Minibinder variants against a DUF2442 domain-containing protein

The site on this DUF2442 domain-containing protein posed a mixed chemical problem. Exposed strand backbone and nonpolar side chains lay among acidic and basic residues, so a binder had to cover greasy surface while accommodating charges of both signs.

Target sequence, possibly one domain of the protein: MDISAKSVTFHEDRMWVDLSDGRTLGIPLSWFPRLLEATPEQRQGFEIGSWGIHWEAIDEDISIAGLLAGRGDQTKRGRLVNAL

Starting minibinder: SPVLTLDEGVQEVASLLDEKNREALLENVRRAKEKGESAEKIVELAASGLAAQGYMALIERDDLPEATIFTIYFGPADDPGADIRPVIIRVRN

Predicted complex (target, then binder):
Amino acid sequence: MDISAKSVTFHEDRMWVDLSDGRTLGIPLSWFPRLLEATPEQRQGFEIGSWGIHWEAIDEDISIAGLLAGRGDQTKRGRLVNAL
Amino acid sequence: SPVLTLDEGVQEVASLLDEKNREALLENVRRAKEKGESAEKIVELAASGLAAQGYMALIERDDLPEATIFTIYFGPADDPGADIRPVIIRVRN
Repeated sequence: MDISAKSVTFHEDRMWVDLSDGRTLGIPLSWFPRLLEATPEQRQGFEIGSWGIHWEAIDEDISIAGLLAGRGDQTKRGRLVNAL
Repeated sequence: SPVLTLDEGVQEVASLLDEKNREALLENVRRAKEKGESAEKIVELAASGLAAQGYMALIERDDLPEATIFTIYFGPADDPGADIRPVIIRVRN
């Protein structure tokens, strides 16, 4: 069973991702410098697929499987980055 | 990891912070409670306190019929091998 993103919103310093299994992840923007430095318009310009989330204008890709894998071993910037 | 109340979870996070960041967190939580902010906002404040202390912190929210479970997964950015148990907060409906 694959878990995918259903929606993405931005609030304060976090990106909030609703997952297909009903959970929501609040991810610090500082984990993704291109998103942190992006304009609001650039942040809203995403495409959601079964694999993850893509921002064409800033050339950013975030894997949902990668986000979830890092969670199981205590979330760390280095481990999460490697899984992406 | 033990399942904590919201107040217990805030205190657990506060115990990991230096005096300056602890005082800021507790003041921010106190003001949020006075304004009637949601439990989610208070969890966000706790995660931000961890970030101010040099942790990377991710929030997971799970809405169950009788409660909302917030889990803060966190770890120091400079120690990817650290095995730190998450802070788990249950807020009853």

All structures were computed, and changes in binding reflect how a prediction model rated each variant's interface, with nothing measured. Each trial made one replacement in the reference, the best design up to that point, and was compared with it.

1. D to E at position 83 lengthened a binder loop residue that had no stable contact with the target. The variant ranked about level with the reference and was not kept. E83 also lacked a steady partner, although the pose shifted and binder Y73 gained a hydrogen bond to target R71.

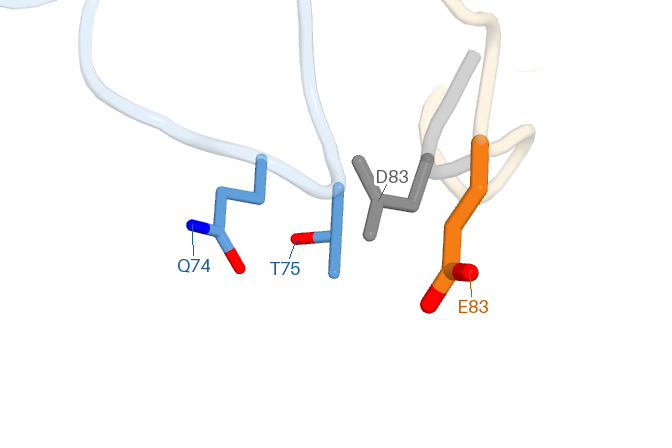
D to E at position 83 with target Q74 and T75; close-ups show the old side chain in gray, the new one in orange and target residues in blue. These views use one predicted model apiece and draw its polar contacts as dashes; a bond that most other predictions lack is treated as absent in the text.

2. L to W at position 58 enlarged a residue in the binder's first strand that rested against target I27 and W31. The calculation disfavored it. In a shifted pose, W58 touched target W31 and G70 but lost I27, suggesting that the indole was too bulky for leucine's place.

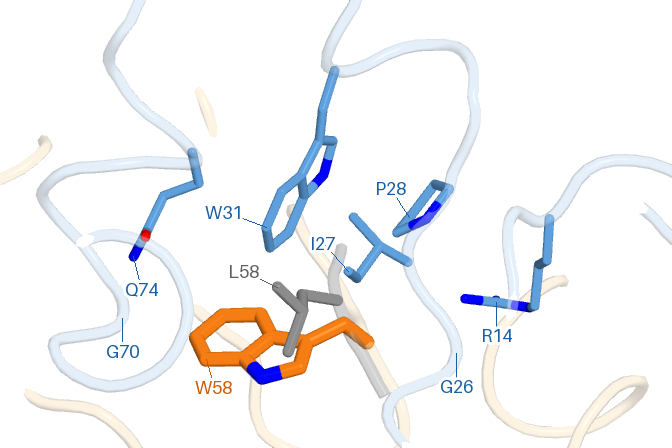
L to W at position 58, with target residues including I27, W31 and G70.

3. D to N at position 79 removed a charge from a binder loop residue with no consistent target partner. This variant ranked lower. The binder moved and N79 found no partner either, so the contacts did not explain the loss.

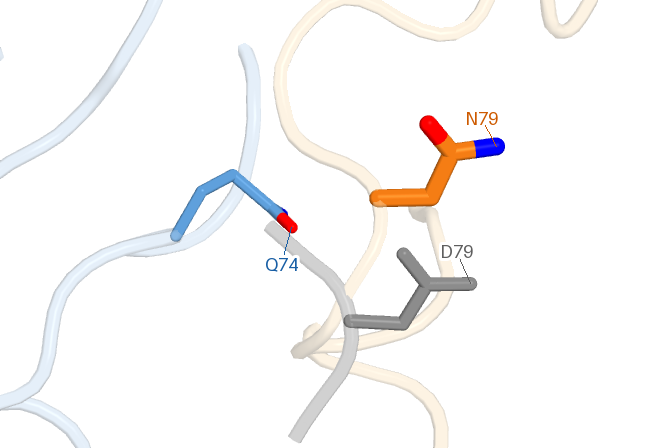
D to N at position 79, with target Q74.

4. E to T at position 60 replaced a first-strand glutamate that lay against target R23 and L25 and formed a salt bridge with R23. It came out far behind in the prediction, and the binder could not be placed reliably. Threonine may have given up the charge pairing without offering a sufficiently nonpolar surface in exchange.

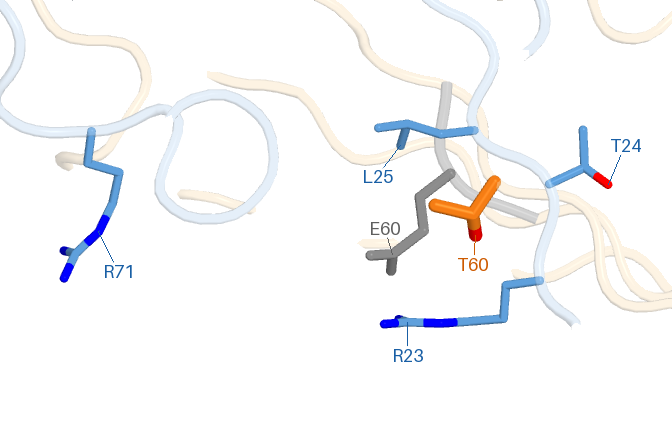
E to T at position 60, with target R23, T24, L25 and R71.

5. I to V at position 59 shortened a first-strand residue that contacted target R14 and W16 and shared a backbone hydrogen bond with target G26. The replacement was predicted to diminish binding sharply. No dependable complex emerged, but isoleucine's extra carbon may have supplied packing that steadied the paired strands.

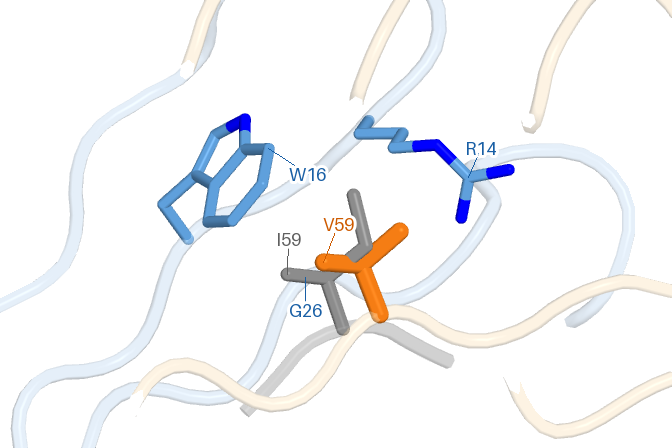
I to V at position 59, with target R14, W16 and G26.

6. L to I at position 58 moved the branch point of the side chain facing target I27 and W31. The ranking was essentially unchanged, and leucine stayed. I58 retained both contacts and reached target L25 as the pose shifted, so an aliphatic residue of this size appeared sufficient.

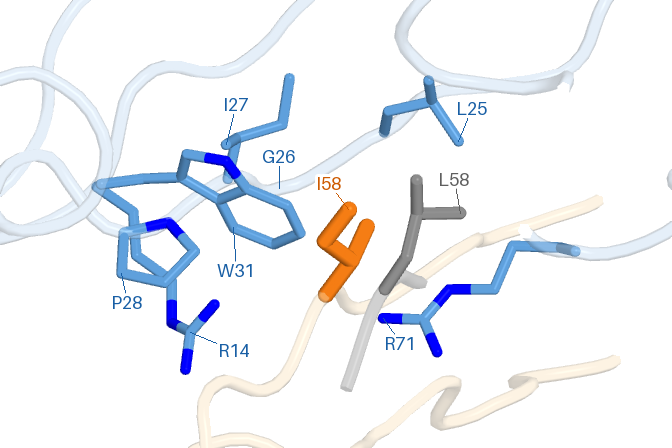
L to I at position 58, with target residues including L25, I27 and W31.

7. F to S at position 74 removed a ring in the binder's second strand that had no lasting target contact. The calculation showed no clear preference, and the reference stood. The pose changed, but S74 also made no steady contact, consistent with a small role at the interface.

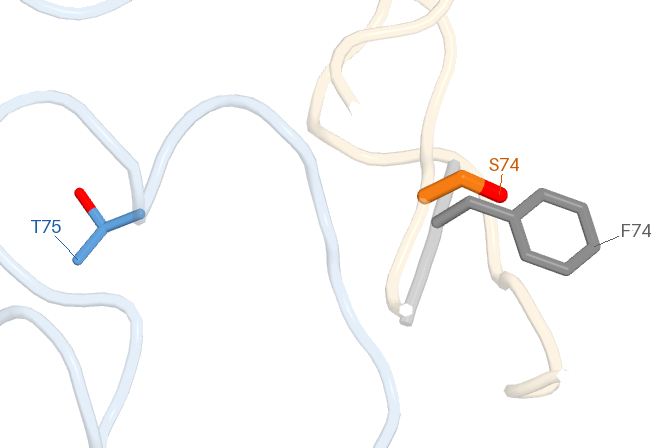
F to S at position 74, with target T75.

8. R to H at position 61 changed a first-strand residue whose backbone was hydrogen bonded to that of target T24. The variant ranked far lower, and its placement was uncertain. Histidine can make the same backbone bond, so that contact alone did not account for the result.

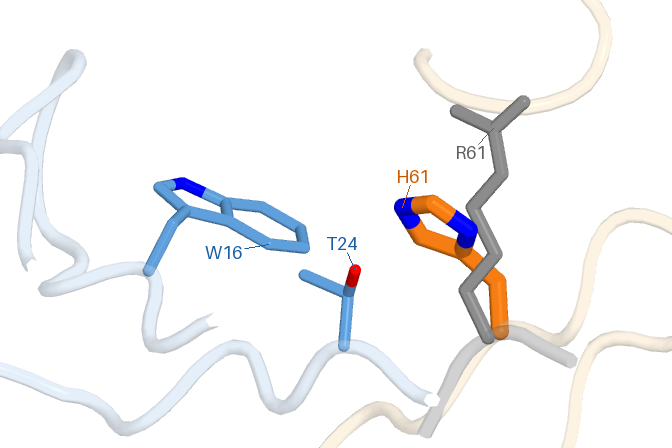
R to H at position 61, with target W16 and T24.

9. G to W at position 75 added a large side chain where the second strand had no stable target contact. It came out behind in the prediction. W75 reached target W31 and R79, but the binder shifted, perhaps compromising its fit elsewhere to accommodate the ring.

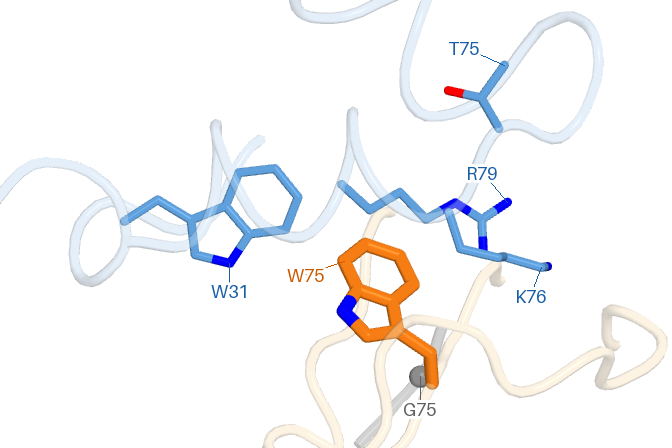
G to W at position 75, with target W31, T75, K76 and R79.

10. R to T at position 61 put a short, branched residue at the backbone pairing with target T24. The calculation strongly disfavored it and gave no trustworthy arrangement. Threonine generally suits strands, so this position probably required more than strand preference.

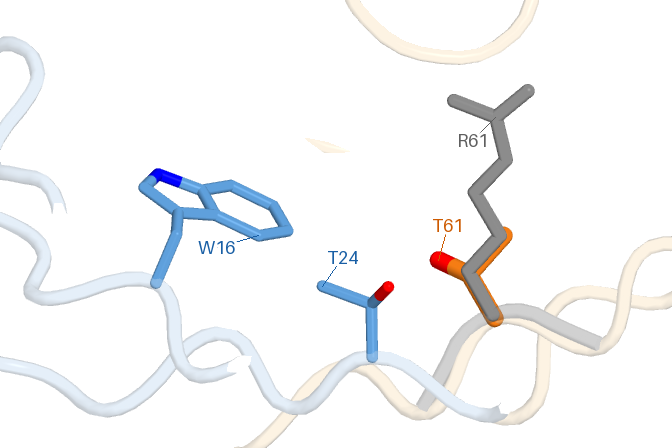
R to T at position 61, overlaid on the reference pose, with target W16 and T24.

11. E to K at position 60 reversed the charge of the residue that bridged to target R23 and touched L25. Predicted binding diminished greatly. The pose was unresolved, though repulsion between lysine and target R23 was a plausible cause.

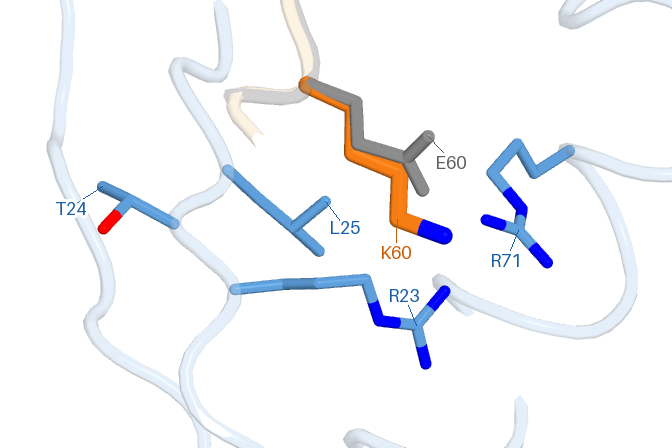
E to K at position 60, overlaid on the reference pose, with target R23, T24, L25 and R71.

12. A to L at position 57 enlarged a first-strand residue whose backbone formed a hydrogen bond with target R14. This variant ranked far below the reference and could not be positioned with confidence. Leucine may have crowded the strand's approach to the target.

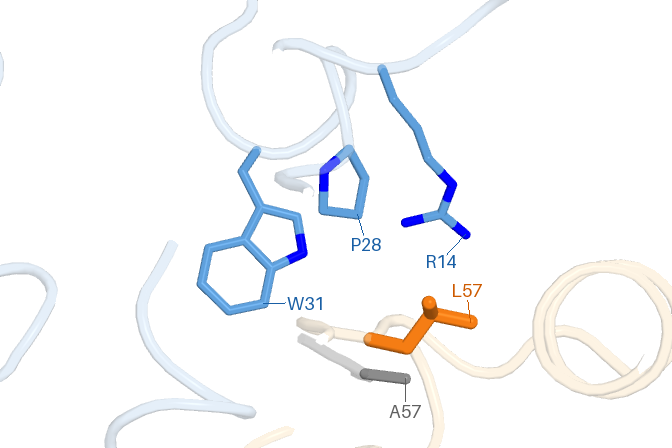
A to L at position 57, with target R14, P28 and W31.

13. E to L at position 44 replaced a glutamate in the binder's third helix that leaned on target W16, close to the like charge of target E12. The variant fell far behind in the prediction, with no reliable binding mode. Any relief of repulsion was apparently outweighed, possibly because glutamate suited the polar surroundings, which included target R14.

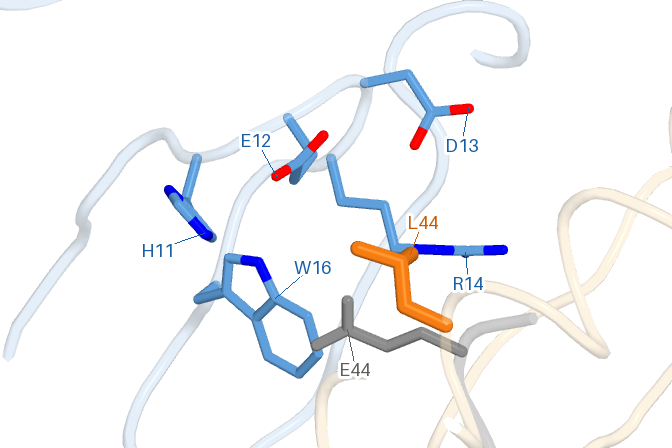
E to L at position 44, with target residues including E12, R14 and W16.

14. E to V at position 60 put a small nonpolar residue where glutamate had touched target L25 and paired with R23. It ranked higher and became the reference. V60 gave up the salt bridge but nestled against target R23, L25 and L84. Valine resembles threonine with a methyl in place of the hydroxyl, so their contrast suggested that fully nonpolar packing could more than repay the lost charge pair.

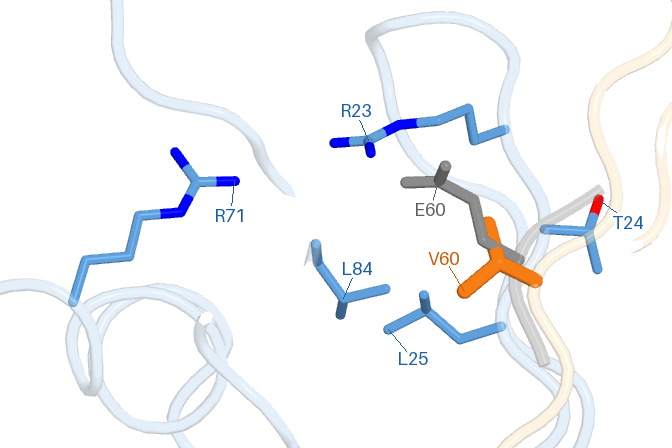
E to V at position 60, with target residues including R23, L25 and L84.

15. R to Y at position 61 introduced an aromatic ring at the residue paired through its backbone with target T24. It was heavily disfavored by the calculation, leaving the pose in doubt. Together with the histidine and threonine results, this hinted that arginine's reach, flexibility or charge mattered, without showing which.

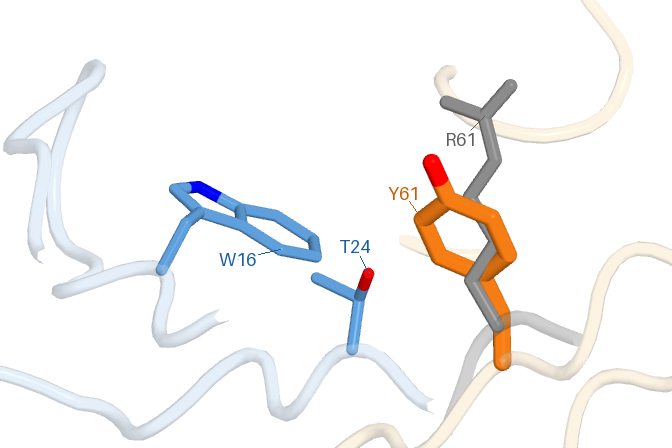
R to Y at position 61, with target W16 and T24.

16. S to D at position 48 added a charge to a third-helix residue that only grazed target D13. The replacement was predicted to boost binding greatly and joined V60 in the reference. D48 formed a salt bridge with target R14 despite lying near the like charge of D13. As the pose shifted, binder E44 came against R14 and binder A57 lost its backbone hydrogen bond to it. The new pairing probably outweighed both that loss and the repulsion.

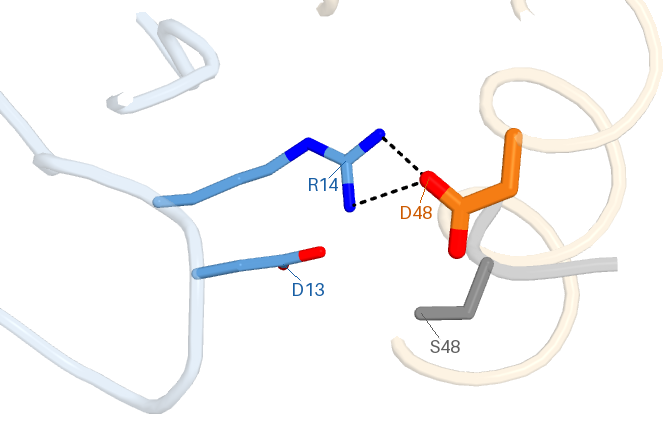
S to D at position 48, with target D13 and R14.

17. P to L at position 86 replaced a binder loop proline with no persistent target contact. The variant ranked lower. L86 gained no steady partner, although in the altered pose binder Y73 met target L84, binder I84 met target L80, and binder D79 formed a salt bridge with target R79. These gains did not explain the decline, which might have reflected a looser loop.

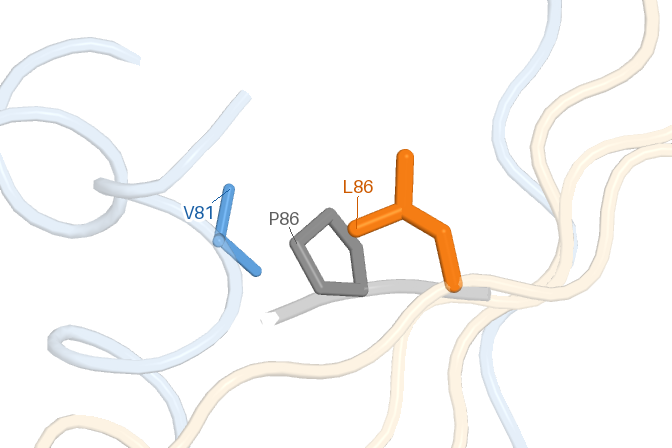
P to L at position 86, with target V81.

18. M to W at position 56 enlarged a first-strand residue that lay against target W31 and R77. It came out behind the reference in the prediction. The binder shifted and W56 kept only the W31 contact, suggesting that flexible methionine fitted the two partners better than a rigid ring did.

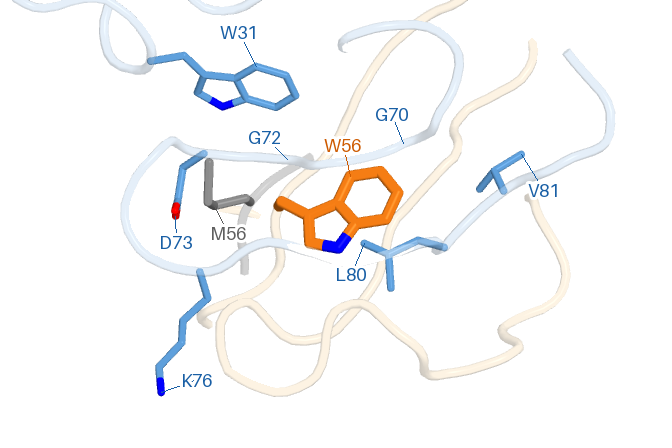
M to W at position 56, with target residues including W31, G70 and K76.

The best design came from trial 16 and carried E to V at position 60 and S to D at position 48. It ranked far higher than the start, and its interface was predicted with confidence.

Final minibinder: SPVLTLDEGVQEVASLLDEKNREALLENVRRAKEKGESAEKIVELAADGLAAQGYMALIVRDDLPEATIFTIYFGPADDPGADIRPVIIRVRN

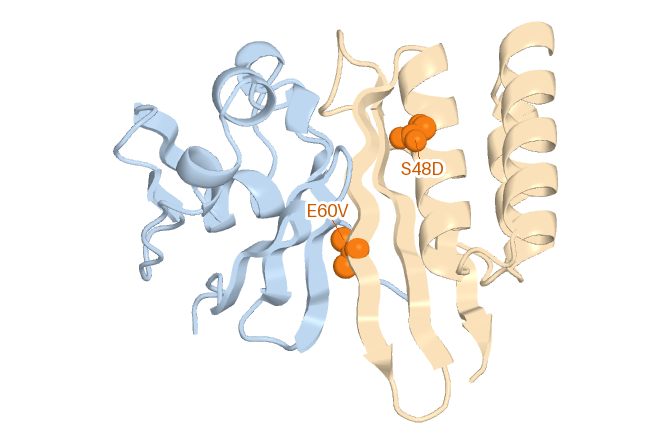
The whole final complex, with the target in pale blue, the binder in pale orange and the side chains that differ from the start as orange spheres.

The predictions favored a binder strand paired with the target's backbone, through binder I59 to target G26 and binder R61 to target T24. Along that strand they preferred flexible methionine at 56 against target W31 and R77, small alanine at 57, leucine or isoleucine at 58 against target I27 and W31, and isoleucine at 59 against target R14 and W16. Nonpolar valine did best at 60, beside target R23, and arginine did best at 61. On the third helix, the calculation favored acidic residues at 44 and 48 around target R14, while binder K41, which was never varied, kept a salt bridge to target E12.

The predictions argued against extra bulk at binder positions 56, 57, 58 and 75, a shorter side chain at 59, threonine or lysine at 60, and leucine at 44. They also favored leaving binder loop residues D79 and P86 alone, although neither had a steady target contact in the final design.